# Nanobody variants against a PadR family regulator

A bulky tryptophan on a helix marks the site studied here, on a PadR family transcriptional regulator from Candidatus Bipolaricaulota. All structures were modelled, and outcomes reflect computed interface quality rather than measured affinity.

Target sequence: MRGFTHCWLLLQLARGPAHGYELLERMAADAPGTDPGYLYRTLRGFEDEGLVRSSWDTSGSGPARRIYAITDQGWDYLRAWSVHIRRTRDQLDRFLNDYAALTHGQGGENDV

Starting nanobody: QVQLVESGGGLVQAGGSLRLSCAASRRSSGIYGTAWFRQAPGKEREFVAKIDFFAGDTTYGDSVKGRFTISRDKGKNTVYLQMDSLKPEDTAVYYCAAGLVYSDDNGPDEYDYWGQGTQVTVSS

Here is the predicted structure of the unmutated complex.
């Protein structure tokens, strides 16, 4: 599912502001094996396009770290992606339903 | 709605160079990347190159690899195709296309918005 890595990344930020290392950890479930270099390049690209903003988080005792937050434009991108993804899912569902109907018809009423 | 306008096409001699431009509306949401396709008379539309807007990754069709370079000027919201070492077989209408979700398939069905095209003619 490498084609959706950027979608998952922005979705994680929609849940709330986060540091890059937290995002990488959260990506493990839905986009396992995400390259850290790709993640940080994508975050930079998101910021350049206005989908996220970042600032320095100095609240901890260690070095300042970047914290990223989604913008209103980032939400607009998520909405557009969600519409497209839903259409794709519906097409895939239709394919699977049609395949199931064909295999039942070919194998008779009780085929497995 | 995204509006894409190509420019920079024209007549050039073999071995020459051209730079195509694709300008996009900045009001559109969801664009992940832009690609160039080309179509010669009587042939199917052929993938030329694509660029990912966020990570910056680029991909090229085998027939243009090493001769063409796709790039993006974020300040002008414009994607370019630099075409060097042009051959008569590069003669085609060149289209830019924009996509919402990245796909590993370089087919035209993966793109949601299309420009009107610009003619490139390479004379021998």
């Amino acid at each position: 599912m490498r084609g959706f890595t950027h979608c998952w990344l922005l979705l994680q930020l929609a849940r709330g502001p986060a540091h890059g290392y937290e995002l990488l950890e959260r990506m493990a479930a839905d986009a396992p094996g995400t390259d850290p270099g790709y993640l940080y390049r994508t975050l930079r690209g998101f910021e350049d396009e206005g989908l996220v903003r970042s600032s320095w988080d100095t609240s901890g005792s260690g070095p300042a770290r970047r914290i990223y937050a989604i913008t209103d434009q980032g939400w607009d991108y998520l909405r557009a992606w969600s519409v497209h993804i839903r259409r794709t899912r519906d097409q895939l569902d239709r394919f699977l339903n049609d395949y199931a109907a064909l295999t039942h018809g070919q194998g008779g009423e009780n085929d497995v | 709605q995204v509006q894409l306008v190509e420019s920079g096409g024209g007549l050039v001699q073999a071995g020459g160079s051209l730079r195509l431009s694709c300008a996009a509306s900045r009001r559109s949401s969801g664009i992940y990347g832009t690609a160039w396709f080309r179509q010669a008379p009587g042939k199917e539309r052929e993938f030329v190159a694509k660029i990912d807007f966020f990570a910056g990754d680029t991909t090229y069709g085998d027939s243009v690899k090493g001769r063409f370079t796709i790039s993006r000027d974020k300040g002008k919201n414009t994607v370019y195709l630099q075409m060097d070492s042009l051959k008569p077989e590069d003669t085609a209408v060149y289209y830019c296309a924009a996509g919402l979700v990245y796909s590993d398939d370089n087919g035209p069905d993966e793109y949601d918005y299309w420009g009107q095209g610009t003619q490139v003619t390479v004379s021998s």

Numbering is sequential along each chain. The tryptophan is target Trp81. Mutated residues always belong to the binder, and their contact partners to the target. Each variant was built on, and compared with, the best design so far.

## 1. S29N, Y32V, F54D

In CDR1, Ser29 lay against target Asp76 and Tyr77, and Tyr32 against His6. CDR2 Phe54 sat among Thr42, Gly45, Phe46, Glu49, Leu51, Tyr77 and Trp81. Together, the mutations were a predicted setback for binding. No reliable pose emerged, possibly because aspartate brought charge into a largely hydrophobic pocket beside Glu49.

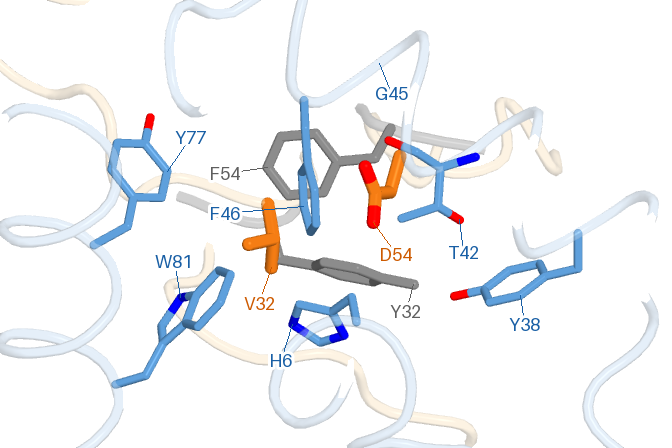
F54D and Y32V laid onto the earlier pose, with old side chains gray, new ones orange and target residues, including His6, Phe46 and Trp81, blue. Dashes in these pictures mark polar contacts in a single prediction; the text follows the consensus of the predictions, so the two can differ.

## 2. S29L, G33P, L100F

Ser29 touched Asp76 and Tyr77, CDR1 Gly33 had no steady partner, and CDR3 Leu100 rested on His84. This variant looked like a worse binder in the model. Its placement was uncertain, and proline may have strained the backbone.

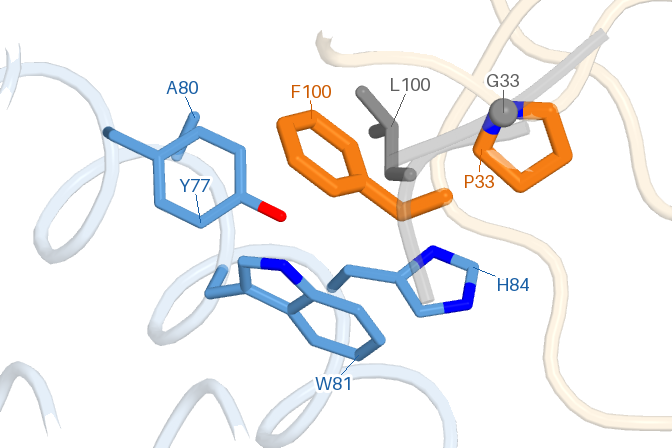
L100F and G33P with target Tyr77, Ala80, Trp81 and His84.

## 3. S29R, L100F, E110N

Ser29 and Leu100 were changed again, along with CDR3 Glu110, which had no steady contact. Modelling suggested that the binder gained affinity, and the mutations were kept. Phe100 packed against Trp81 and His84, and its backbone hydrogen-bonded to Trp81. Arg29 only grazed Ala80, Asn110 stayed free, and binder Val101 left His84. Aromatic packing may have helped, although L100F had not sufficed in variant 2.

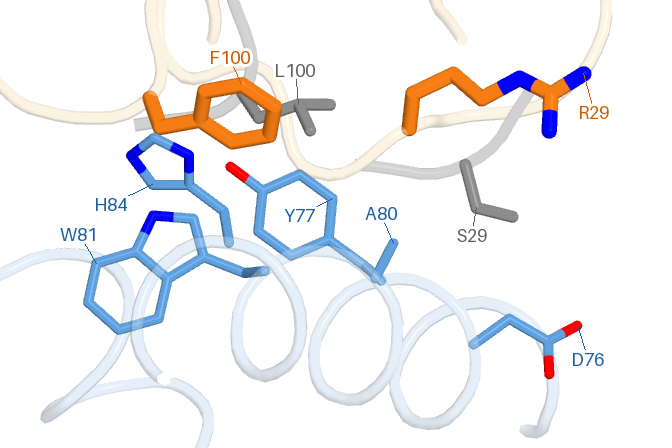
L100F and S29R with target Asp76, Tyr77, Trp81 and His84.

## 4. I31M, D104N, D112N

The backbone of CDR1 Ile31 hydrogen-bonded to Tyr77. In CDR3, Asp104 formed a salt bridge with Arg2, and Asp112 brushed His84. The mutations made the predicted interaction weaker. Met31 merely grazed Trp81 and Asn104 Gly3, while Asn112 had no steady partner. Losing the salt bridge and hydrogen bond probably contributed.

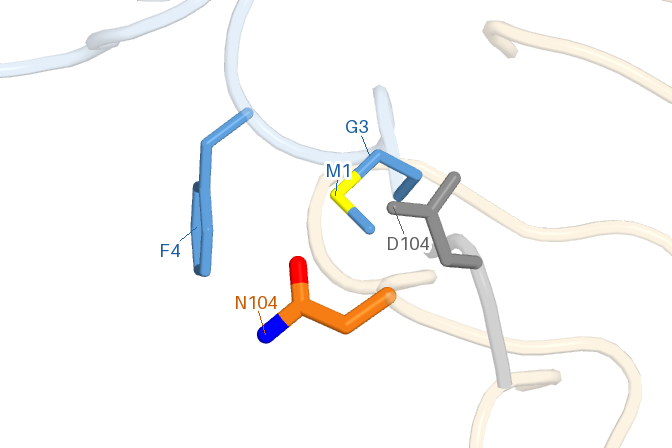
D104N with target Met1, Gly3 and Phe4, the old binder laid onto the new pose.

## 5. F54L, F100Y, V101K

Phe54 occupied its pocket, Phe100 lay on Trp81 and His84, and CDR3 Val101 touched Gly3, Phe4 and Trp81. The changes sharply decreased the computed affinity. The model found no dependable pose. Leucine may have underfilled the pocket, and lysine put charge against a nonpolar surface.

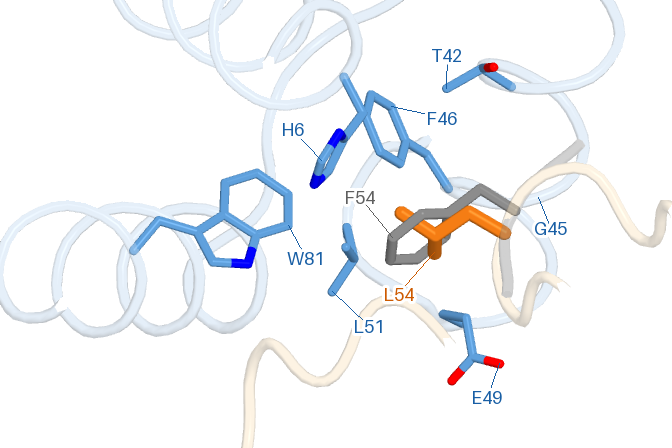
F54L with target Thr42, Gly45, Phe46, Leu51 and Trp81.

## 6. S28D, I31T, D57A

CDR1 Ser28 grazed Tyr77, to which the Ile31 backbone hydrogen-bonded, and CDR2 Asp57 paired with Arg41. The mutations were predicted to reduce affinity greatly. The binder could not be placed with confidence. Alanine's inability to form the salt bridge was one plausible cause.

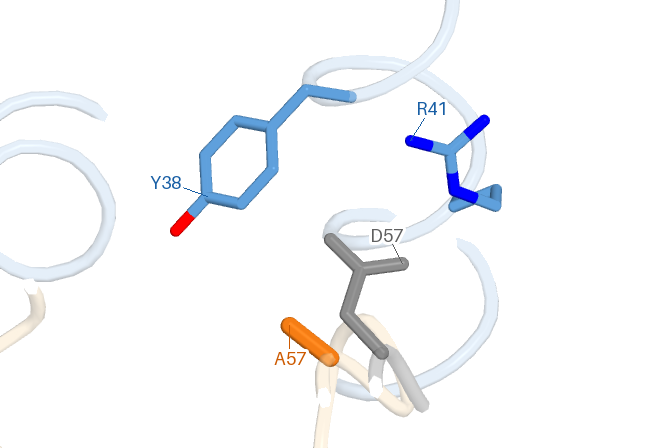
D57A with target Tyr38 and Arg41.

## 7. S28I, G33E, V101F

Ser28 lay at the edge of Tyr77, Gly33 was free, and Val101 touched Gly3, Phe4 and Trp81. The combination was a predicted improvement and was carried forward. Phe101 packed among Phe4, Cys7, His84 and Ile85, while Ile28 and Glu33 made no steady contact. Binder Ala55 gained packing on Arg41, and Phe54 lost a contact with His6. The larger ring at 101 probably filled a second hydrophobic pocket, though it was not tested alone.

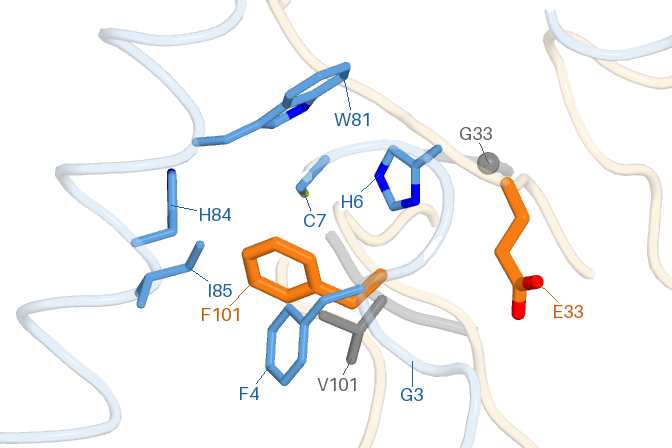
V101F and G33E with target Phe4, Cys7, His84 and Ile85.

## 8. R29N, F54L, F101P

Arg29 now paired with Asp76 and lay on Tyr77, while Phe54 and Phe101 occupied the two pockets. The variant looked like a far worse binder in the model. No credible pose remained, plausibly because both rings and a salt bridge were removed at once.

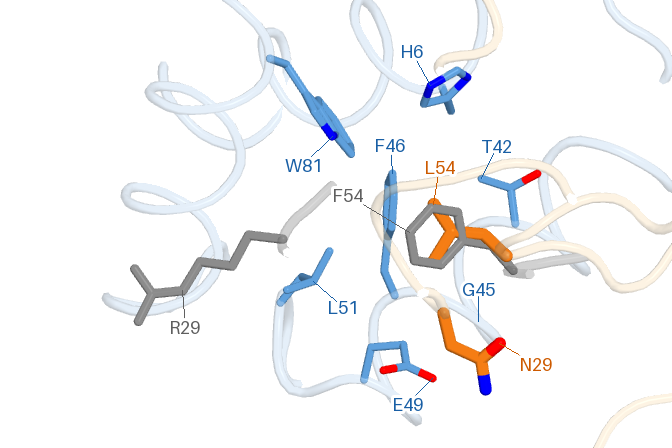
F54L and R29N with target Thr42, Phe46, Leu51 and Trp81.

## 9. F54Y, F100Y, F101Y

Hydroxyls were added to both pocket rings and to Phe100, which touched His84 and hydrogen-bonded to His6 through its backbone. Modelling suggested that the binder lost affinity. Tyr54 no longer touched Tyr77, Tyr100 kept the same contacts, and Tyr101 added a hydrogen bond to the Ile85 backbone. Burying polar groups may have cost more than that bond returned.

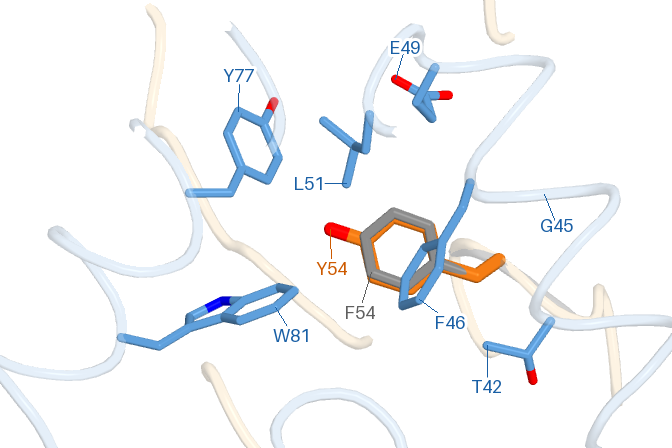
F54Y with target Phe46, Leu51, Tyr77 and Trp81.

## 10. D57A, F100Y, Y102F

Asp57 paired with Arg41, Phe100 met His6 and His84, and CDR3 Tyr102 held Gly3 through packing and a backbone hydrogen bond. The mutations made the predicted interaction much weaker. Ala57 lost the salt bridge, and binder Ala55 also left Arg41. Phe102 retained Gly3, Tyr100 added Trp81 packing and a hydrogen bond to His84, and new salt bridges formed elsewhere. Releasing Arg41 was the likeliest cause, consistent with variant 6.

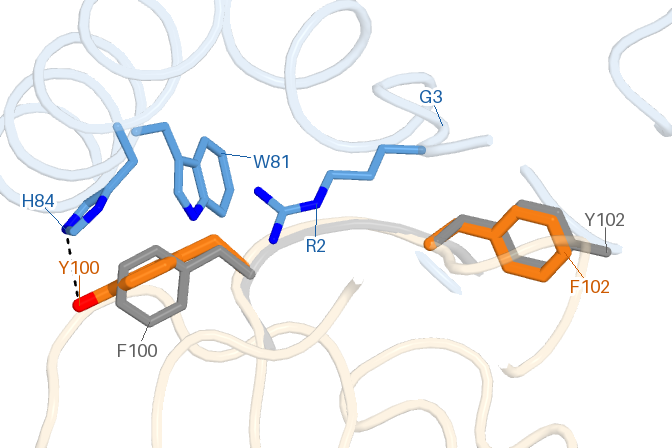
F100Y and Y102F with target Arg2, Gly3, Trp81 and His84.

## 11. F53R, F100Q, D109E

CDR2 Phe53 and CDR3 Asp109 had no steady partners, while Phe100 met His6 and His84. The changes increased the computed affinity and were adopted. Arg53 formed a salt bridge with Glu49, and the Glu109 backbone hydrogen-bonded to Arg2. Gln100 kept the backbone bond to His6, packed on Trp81 and His84, and hydrogen-bonded to His84. Binder Phe101 also gained His6. The new polar pairings probably helped, although tyrosine at 100 had made the same contacts in variant 10.

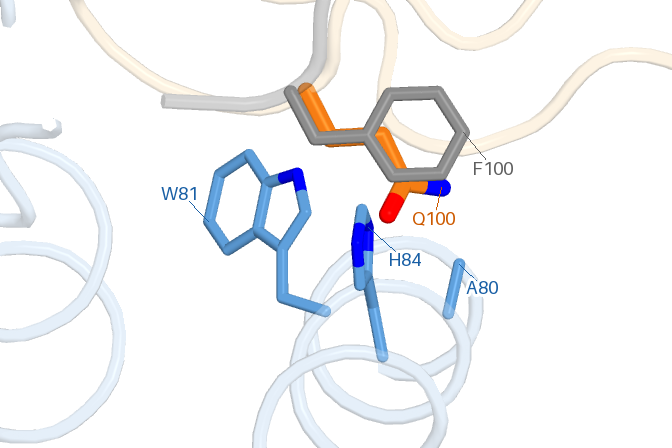
F100Q with target Ala80, Trp81 and His84.

## 12. R53N, F101L, N110S

Arg53 paired with Glu49, and Asn110 grazed Arg2. Phe101 was surrounded by Arg2, Phe4, His6, Cys7, Trp81, His84 and Ile85. The mutations were predicted to reduce affinity substantially. Asn53 and Ser110 had no steady partners, Leu101 reached only Phe4 and His84, and binder Asp104 lost its hydrogen bonds to Met1. The broken salt bridge and underfilled pocket probably both mattered.

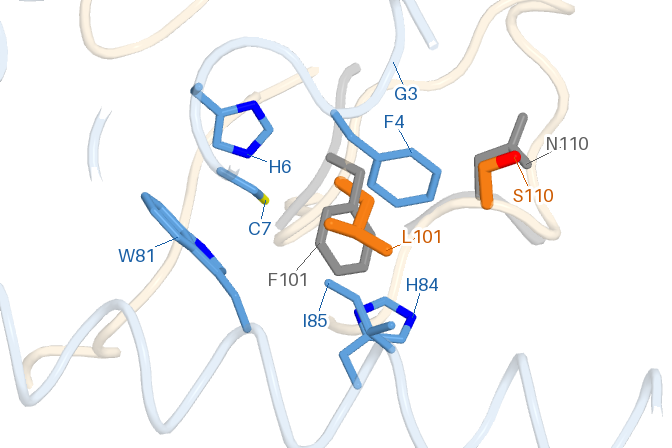
F101L and N110S with target Phe4, Cys7, Trp81, His84 and Ile85.

## 13. D104E, N110D, Y111V

Asp104 packed on Met1 and hydrogen-bonded to its backbone, Asn110 brushed Arg2, and CDR3 Tyr111 had no steady contact. The combination was a major predicted setback. None of the new residues held the target, and the pose shifted, separating binder Phe54 from Trp81 and breaking the Gln100 bond to His6. Glutamate may have been too long for the Met1 contact, or Tyr111 may have supported the loop.

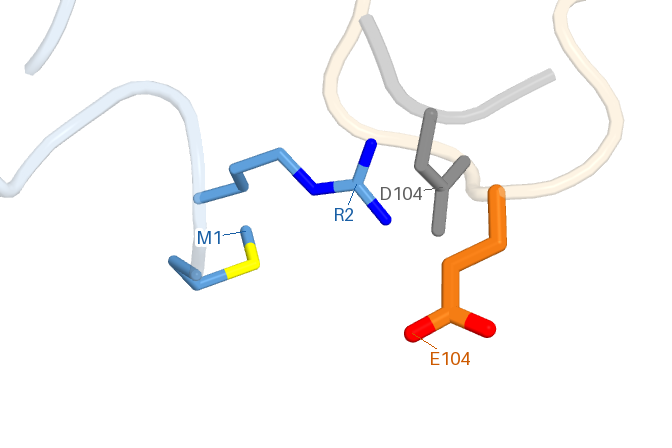
D104E with target Met1 and Arg2.

## 14. F101W, Y102F, S103F

Along CDR3, Phe101 filled its pocket, Tyr102 held Gly3, and Ser103 grazed Met1. The variant looked like a much worse binder in the model. Trp101 stayed in the pocket but lost Arg2 and Trp81, Phe102 barely reached Gly3, and Phe103 found no partner. Binder Gly30 also lost its backbone hydrogen bond to Trp81. The added bulk may have displaced the loop.

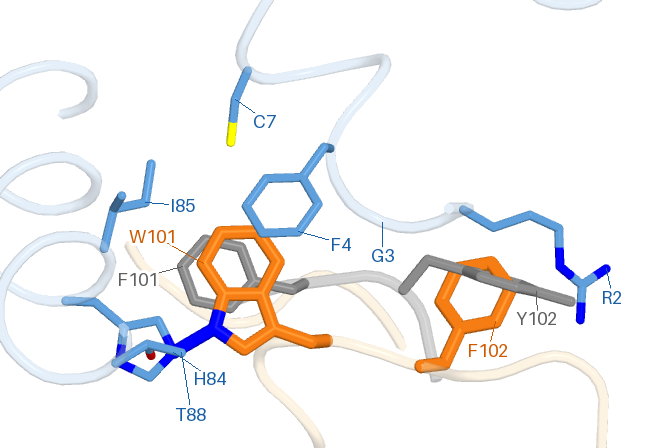
F101W and Y102F with target Gly3, Phe4, Cys7, His84 and Ile85.

## 15. F101R, Y102H, S103E

The same residues, at the pocket, Gly3 and Met1, received polar or charged replacements. Modelling suggested a large loss of affinity. Arg101 touched only Gly3 and Trp81, His102 kept just the backbone bond to Gly3, and Glu103 was unpaired. Binder Gly30 and Phe54 both lost Trp81. The hydrophobic pocket probably could not accommodate arginine's charge.

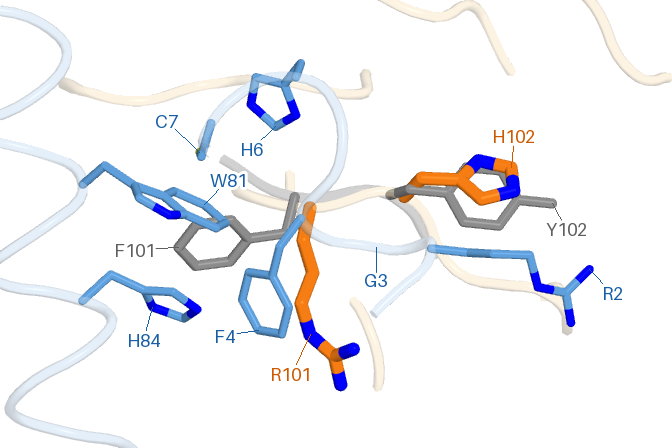
F101R and Y102H with target Gly3, Phe4, Trp81 and His84.

## 16. R29L, A55I, N110S

Arg29 grazed Tyr77 and Ala80, CDR2 Ala55 lay against Tyr38 and Arg41, and Asn110 brushed Arg2. The mutations made the predicted interaction far weaker. No trustworthy pose was obtained. Branched isoleucine may have crowded Tyr38 and Arg41, although leucine at 29 had also accompanied an uncertain pose in variant 2.

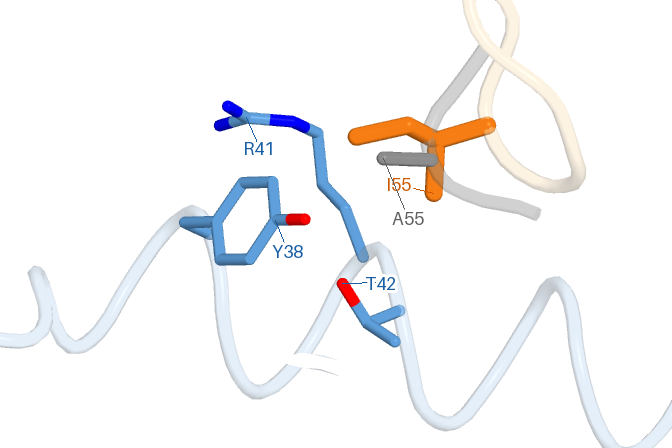
A55I with target Tyr38, Arg41 and Thr42.

## The final design and what the target favors

Variant 11 was the best overall and was predicted to bind far better than the start. It carried S28I, S29R, G33E, F53R, L100Q, V101F, D109E and E110N.

Final nanobody: QVQLVESGGGLVQAGGSLRLSCAASRRIRGIYETAWFRQAPGKEREFVAKIDRFAGDTTYGDSVKGRFTISRDKGKNTVYLQMDSLKPEDTAVYYCAAGQFYSDDNGPENYDYWGQGTQVTVSS

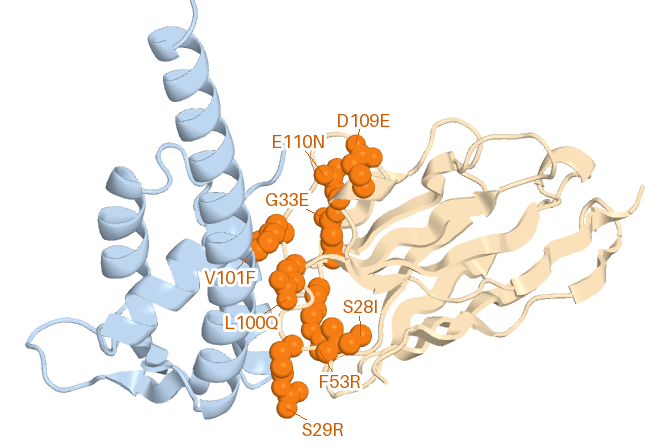
The final complex, with the target pale blue, the binder pale orange and side chains that differ from the start as orange spheres.

Because mutations came in groups, these preferences are inferences. The predictions favored two binder phenylalanines flanking target Trp81: Phe54 against Phe46, Leu51 and Tyr77, and Phe101 against Phe4, Cys7, His84 and Ile85. Every variant that replaced either ring fared worse, whether the substitute was smaller, larger or more polar.

Around these rings, the models favored complementary charges: binder Asp57 for target Arg41, Arg53 and framework Arg72 for Glu49, and framework Lys74 for Asp48. They also favored a small residue at 55, glutamine at 100 beside target His84, and Tyr102 and Asp104 bonding to the target's N-terminal backbone.

The predictions argued against burying charge in either pocket, removing the partners of target Arg41 or Glu49, and adding bulk at binder positions 55 or 101 to 104 of the final design.